The target is a tetratricopeptide repeat protein from Acidobacteriaceae.

Target: MTSESTLSLSSHQELSPLAGDASTSVLTRFVPTATSKQLFRMFRDPRVLEKEERADLVRELRSAVELAPAVAEVRVLFGMALCVDLQAQEALEQLRIAVEQAPDCFIARLKYGELLMRLRICGKAAEETHQAAKLAGSAAQSEMARRQATTIRTMMREGVERGGFKGLFPSWMTPKRRVRRSESVTALANSR

Starting binder: MLEDFFSKSEEEQRNILVGDFEDWEYDFVAIILPNPGPDTTLEELEEIADKFFKENLGDEDFF

Folding the sequences together gives this model.
Amino acid sequence: MTSESTLSLSSHQELSPLAGDASTSVLTRFVPTATSKQLFRMFRDPRVLEKEERADLVRELRSAVELAPAVAEVRVLFGMALCVDLQAQEALEQLRIAVEQAPDCFIARLKYGELLMRLRICGKAAEETHQAAKLAGSAAQSEMARRQATTIRTMMREGVERGGFKGLFPSWMTPKRRVRRSESVTALANSR
Amino acid sequence: MLEDFFSKSEEEQRNILVGDFEDWEYDFVAIILPNPGPDTTLEELEEIADKFFKENLGDEDFF
């Protein structure tokens, strides 16, 4: 007869700084320390990274994905860095793989849906965002997914009714105060 | 495909892929802290991220 879990009791002290461990576990296991600061700057403001910094970040995260190909969070980081480096096609592919390998990963679904939305593949963006909402494990995650779903619905309605991409990202979301409406519309509606 | 994306200027490509969507700090917490408590709000995530960045980036990045 096995006696089991008697000692399992709880060595909960061994886990004392869970918040600290949880907050850096992906970083400490799969992302080199030298890359961490560039990664933090990307999250803080992706526009401050110089071209060489973006290329370096992509290269380091590609290596990290190659070392841990099944870890969806690392692949999501890679996909985001690819977006910052303007490699939209590879970013789409990597985020698709992240969702394929970890279909229950909230952040993989959400970021894949977001990139699809940004590239105006709105039907699939809505589907992936809906799946992320079902996977949300907190009020914050639920709100992230709800905001994204609302944005996608607005894009779909505007595209159908007006035949263009306009007003979905109003000028007040840009750093510059836009005062020339017609010019603003032209810049966003870039003709194909 | 993505021909339309590649036909745009670099500035517009950046705006499409990473511009004007300031939820990336929320993404940071969602990736690094995969299990915030169920009642955690977006404002709390932002505060957690700001504290983490302050503690792990140099002063030149925070002021």

All structures and binding outcomes here are computed predictions, not measurements.

True or false: Q13F+G19Y+D39L+T40W would cost the binder some binding. Its G19 and T40 make backbone hydrogen bonds to target R118 and A140, while Q13 and D39 graze target L86 and A139.

Prediction: True, much is lost. No reliable pose emerges, so contacts cannot explain why. Bulky side chains may crowd the close backbone approaches.

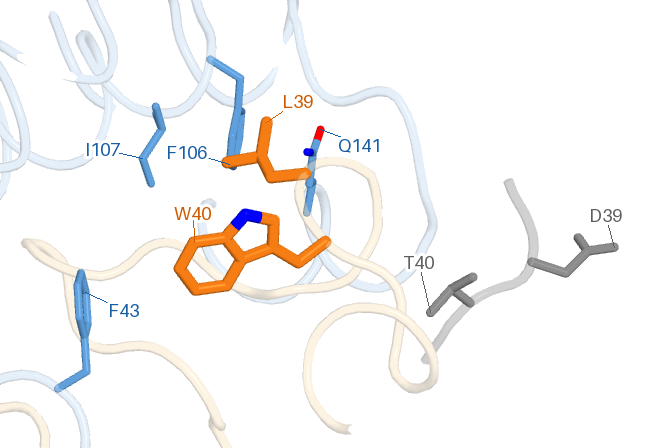
T40W+D39L, overlaid on the earlier pose near target F106, I107 and Q141, with old side chains gray, new ones orange and target residues blue. In every panel, a dashed line is a polar contact in that particular model; some don't hold up in repeat predictions, and the text doesn't count them.

Binder L17 rests on target C83, L86 and A88, E25 pairs with target R44, L45 touches target A140, and D61 has no steady partner. What does L17F+E25V+L45K+D61N do to binding?

Prediction: Greatly reduced binding. F17 also reaches target L115 and L119, but the binder shifts, losing the R44 salt bridge and G19's hydrogen bond. The ring may be too large.

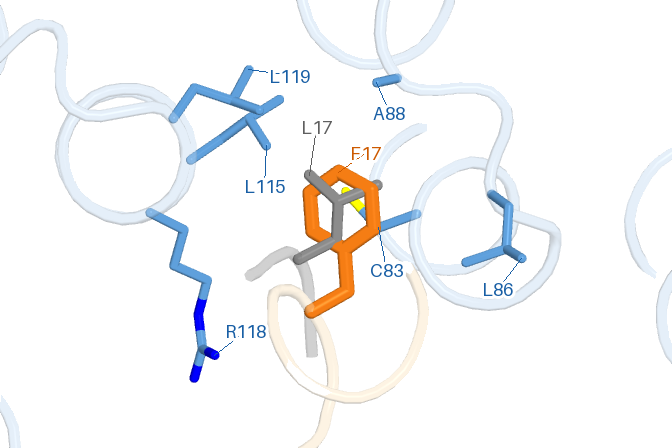
L17F among target C83, L86, A88 and L115.

After I16V+L17F+D20G+P38Q, is binding more or less avid? Besides L17's contacts, binder I16 holds target R118, D20 lies on target M173 and T174, and P38 bonds to target A139's backbone.

Prediction: Far less avid. V16 and Q38 keep their backbone bonds, but G20 makes little contact and binder V18 leaves target C83 and V84. F17 again accompanies a shifted pose, though it is never tested alone.

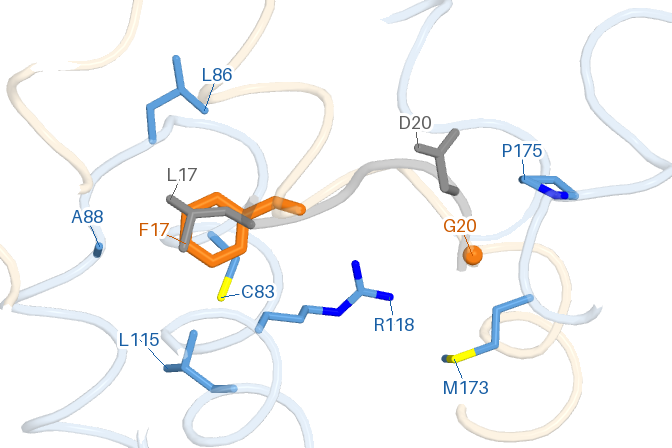
L17F+D20G with target C83, L86, R118 and M173.

True or false: I16D+F21W+E25Y+F62Q would weaken binding. Binder I16 packs against target R118, E25 and F62 meet target R44, and F21 has no steady contact.

Prediction: True, binding is lost. W21 reaches target P46, but both R44 contacts fade and D16 keeps only its backbone bond. Aspartate probably covers arginine's hydrocarbon stem poorly.

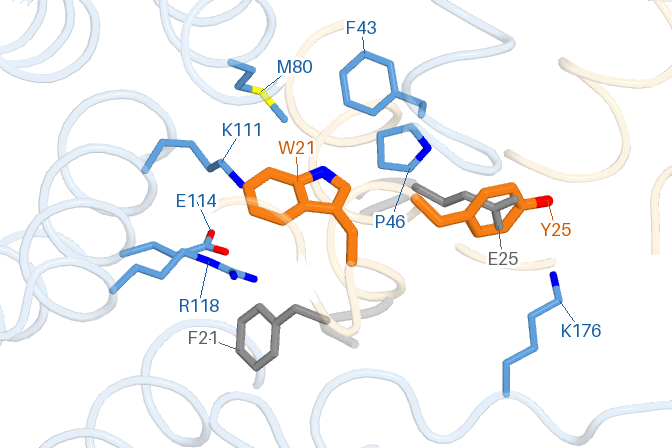
F21W+E25Y near target F43 and P46.

Binder E10 and R14 flank target L86, D20 touches target M173 and T174, and L57 covers target F40. How does E10A+R14E+D20Y+L57Y affect binding?

Prediction: Essentially unaltered binding. E14 pairs with target R54, Y20 settles among target M80, K111, E114 and L115, and Y57 stays on F40. Binder V18 leaves target C83 and V84, so gains may offset losses.

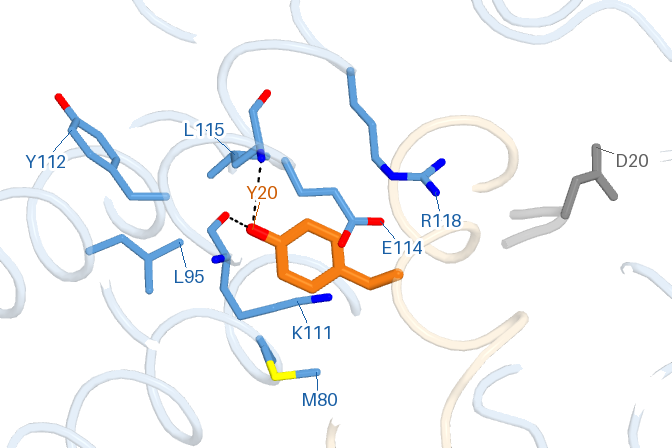
D20Y near target M80, K111 and L115, with the old binder overlaid on the new pose.

Is binding more or less avid after L17I+D20S+E25R+L33I? Binder L17 sits by target C83, D20 by M173, E25 by R44 and L33 by A22.

Prediction: Apparently neither. I17 packs against target C83, L86 and L115, while the other three lose their partners. Those contacts seem dispensable, and a leucine-sized side chain seems to suit position 17.

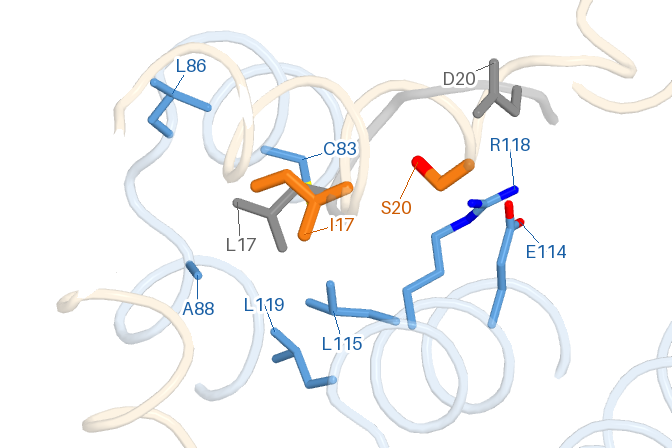
L17I+D20S near target C83, L86 and L115.

True or false: R14L+I16T+D20A+E25M would cost some binding. The old residues touch target L86, R118, M173 and R44, respectively.

Prediction: True, binding falls. L14 adds contacts with target R47 and V84, but T16 scarcely reaches R118 and binder G19 loses its bond there. Since changes at 20 and 25 have been tolerated, the looser hold on R118 is a likelier cause.

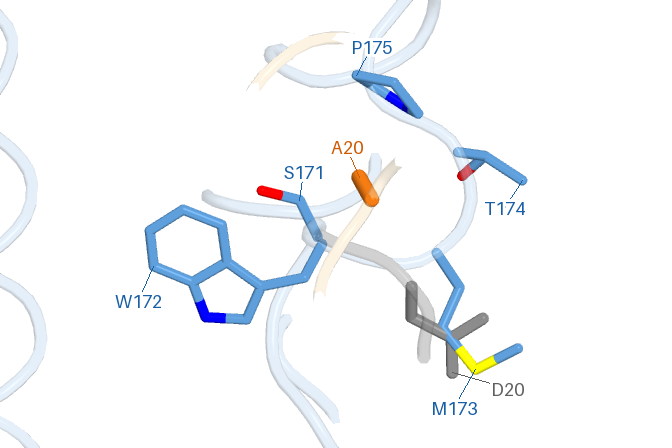
D20A near target M173 and T174, with the old binder overlaid on the new pose.

Binder V18 touches target C83 and V84, A30 touches target I107, and F62 touches target R44. What follows from V18F+A30K+F62L?

Prediction: Binding is about the same. F18 extends to target P46 and R47, and K30 to target F106 and Q141, while L62 largely leaves R44. These sites apparently have room, without a net benefit.

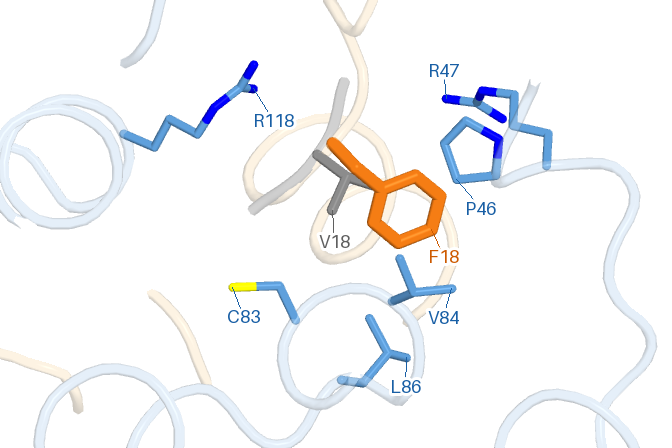
V18F beside target P46, R47, C83 and V84.

After I16V+L17A+D20N+P36G, is binding more or less avid? Binder I16 and L17 hold target R118 and the patch around L86, D20 touches target M173, and P36 skims target G137, S138 and Q141.

Prediction: Much less avid, it seems. A17 keeps only target C83, and binder positions 16 and 19 lose their bonds to R118. Alanine probably underfills the hydrophobic patch.

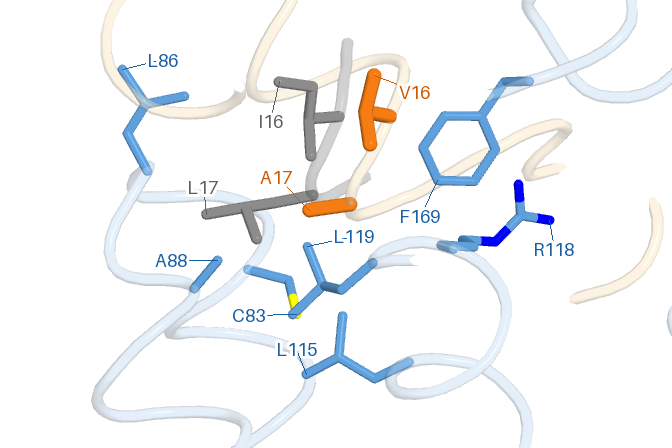
L17A+I16V near target C83, L86, R118 and F169.

True or false: G19E+D27W+P34V would weaken binding. Binder G19 bonds to target R118, D27 touches target I107 and pairs with K111, and P34 brushes target Q141.

Prediction: True, binding weakens. E19 keeps the backbone bond, but W27 lies against target M144, M173 and P175, and binder W24 leaves target M42 and F43. Losing the salt bridge may unseat this helix.

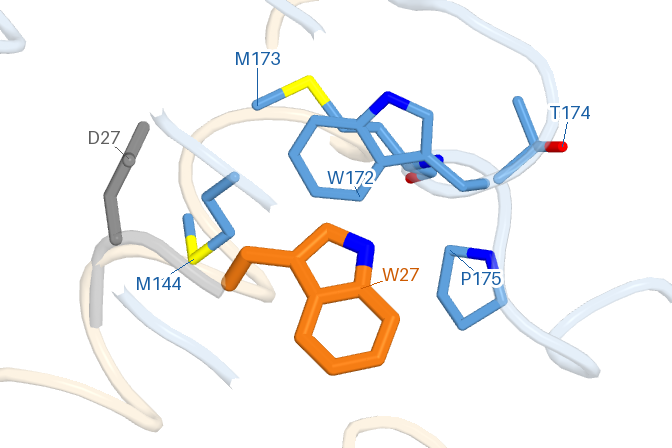
D27W near target M144, M173 and P175, with the old binder overlaid on the new pose.

Binder L2 contacts target Q89 and L119, I16 contacts target R118, and I32 contacts target S23 and L27. What does L2N+I16W+I32V do?

Prediction: Binding is roughly unaltered. N2 loses contact and V32 keeps L27. W16 bonds to R118's backbone and packs against target R120 and F165, perhaps compensating for the loss of binder G19's bond.

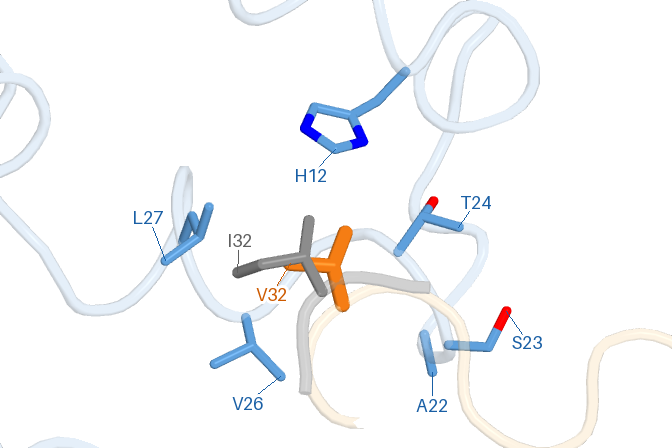
I32V beside target S23 and L27.

More or less avid after I16T+Y26M+D27I+I31D? Binder I16 holds target R118, Y26 covers target M144, D27 pairs with target K111, and I31 meets target E73, L77 and I107.

Prediction: Less avid. T16 and M26 lose packing, I27 cannot form the salt bridge, and D31 loses all steady contact. Aspartate plausibly suits neither these hydrophobic neighbours nor the acidic E73.

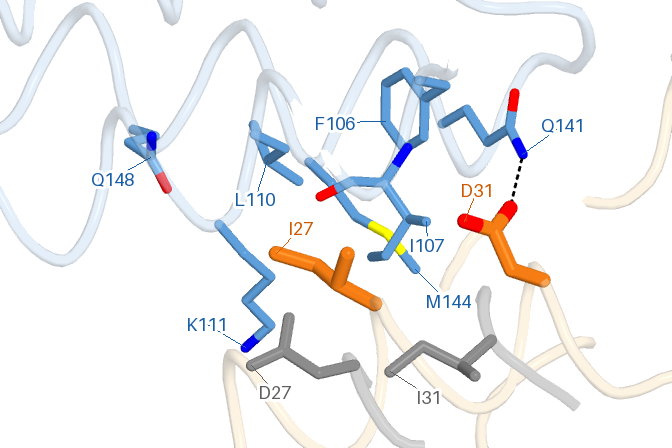
D27I+I31D near target I107, L110 and K111.

True or false: E11K+E25Q+Y26F+T40V would cost some binding. Binder E11 has no steady partner, E25 pairs with target R44, Y26 covers target M144, and T40 bonds to target A140's backbone.

Prediction: False; binding improves, and this candidate replaces the start as the running best. K11 stays free, Q25 gives up the salt bridge and F26 keeps M144. V40 bonds to the backbones of both A139 and A140, and binder F21 reaches target R47. Better seating may explain the gain, though no change is isolated.

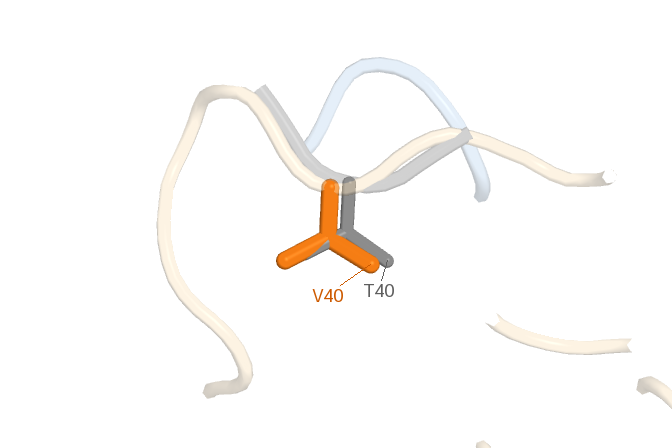
T40V, with no target residue close enough to be drawn.

In this new running best, V18 touches target C83 and V84, A30 grazes target I107, and F52 rests on target F40. How does V18L+A30S+F52Y affect binding?

Prediction: Reduced binding. S30 packs against I107, but L18 loses C83, Y52 leaves F40, and binder G19 and D20 lose backbone bonds to target R118. These losses together may be responsible.

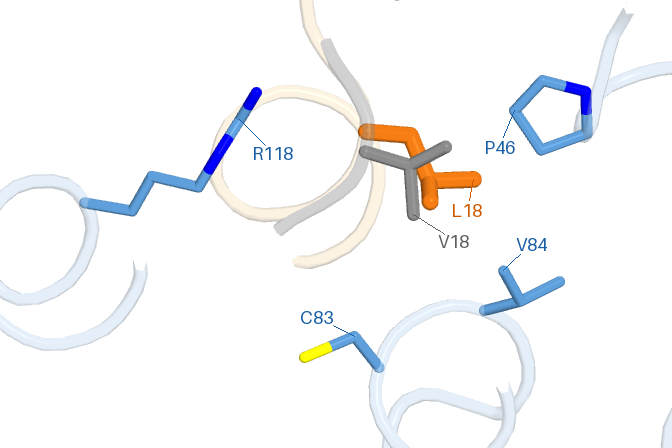
V18L near target C83 and V84.

Is binding more or less avid after L2V+D39Y+F52A? Binder L2 touches target Q89 and L119, D39 skims target A139, and F52 meets target F40.

Prediction: Less avid, it seems. V2 loses contact, Y39 adds none, and A52 hardly reaches F40. Asparagine was tolerated at position 2, so suspicion falls more on losing the phenylalanine.

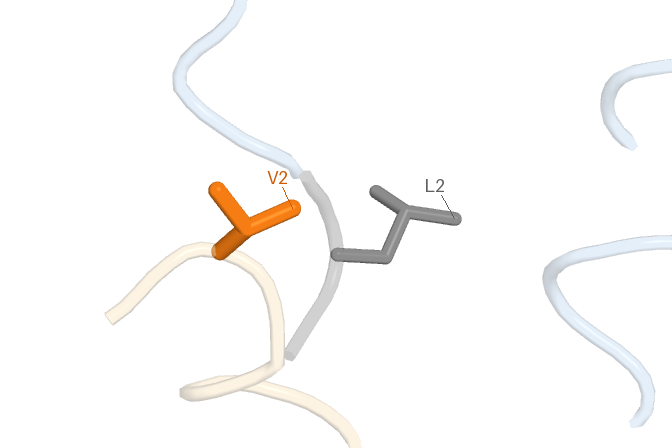
L2V, with the old binder overlaid on the new pose and no target residue close enough to be drawn.

True or false: D4E+F28L+L45M would weaken binding. Binder D4 has no steady contact, F28 sits on target F40 and F43, and L45 touches target A140.

Prediction: False; it gains binding and becomes the running best. E4 grazes target G163, L28 and M45 keep the old partners, and binder I32 now reaches F40. The smaller leucine may allow closer packing, though the three changes share the credit.

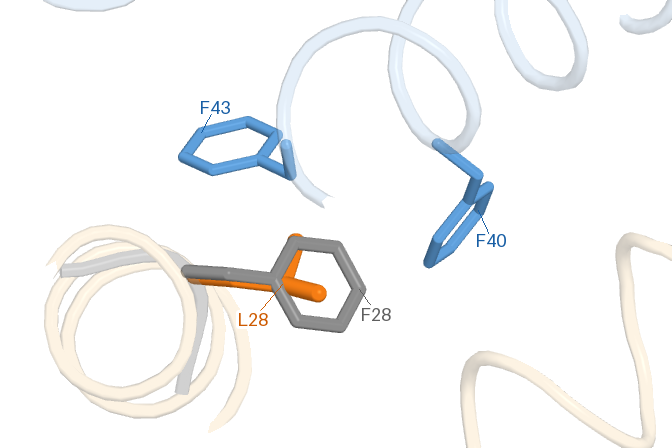
F28L against target F40 and F43.

Binder F21 now lies on target D45, P46 and R47, L28 on target F40 and F43, and L42 on target A140, E143, M144 and R147. What does F21Y+L28F+L42E do?

Prediction: Greatly reduced binding. Y21 adds hydrogen bonds to D45 and R47, and E42 pairs with R147 but leaves M144. With F28 restored, binder I32 loses F40. The new polar contacts apparently cannot replace hydrophobic fit.

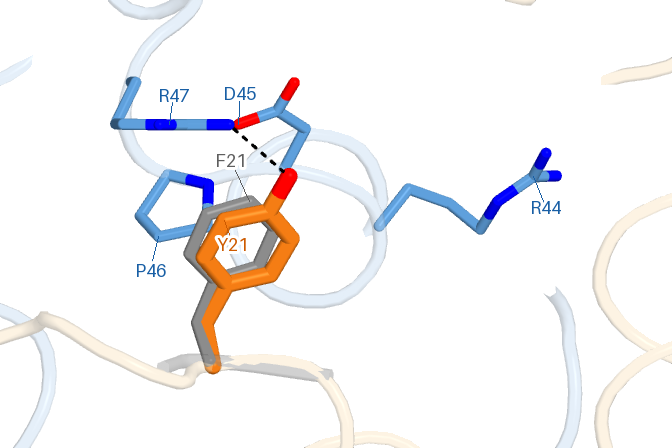
F21Y beside target D45, P46 and R47.

The best design overall carries E11K+E25Q+Y26F+T40V and D4E+F28L+L45M, and is predicted to bind far better than the start.

Final binder: MLEEFFSKSEKEQRNILVGDFEDWQFDLVAIILPNPGPDVTLEEMEEIADKFFKENLGDEDFF

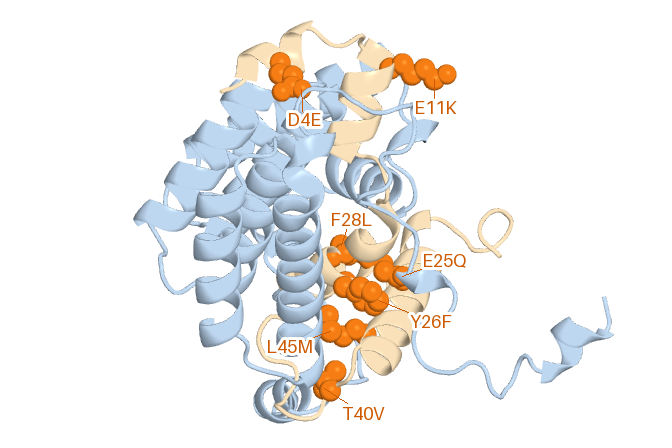
The final complex, with the target pale blue, the binder pale orange and side chains that differ from the start as orange spheres.

What does this target want? The predictions favor a hydrophobic face, with binder W24, L28, I32, F53 and L57 around target F40 and F43, I31 on target L77 and I107, and F26 and L42 on target M144. They favor leucine or isoleucine at binder position 17, isoleucine or tryptophan at 16, aspartate at 27 opposite target K111, and phenylalanine at 21 and 52. Backbone hydrogen bonds to target R118, A139 and A140 complete the hold, while binder E25's salt bridge appears expendable.

Although every change is tested in company, the predictions argue against phenylalanine or alanine at binder position 17, valine or small polar residues at 16, bulk at 19, and acids at 31 or 42.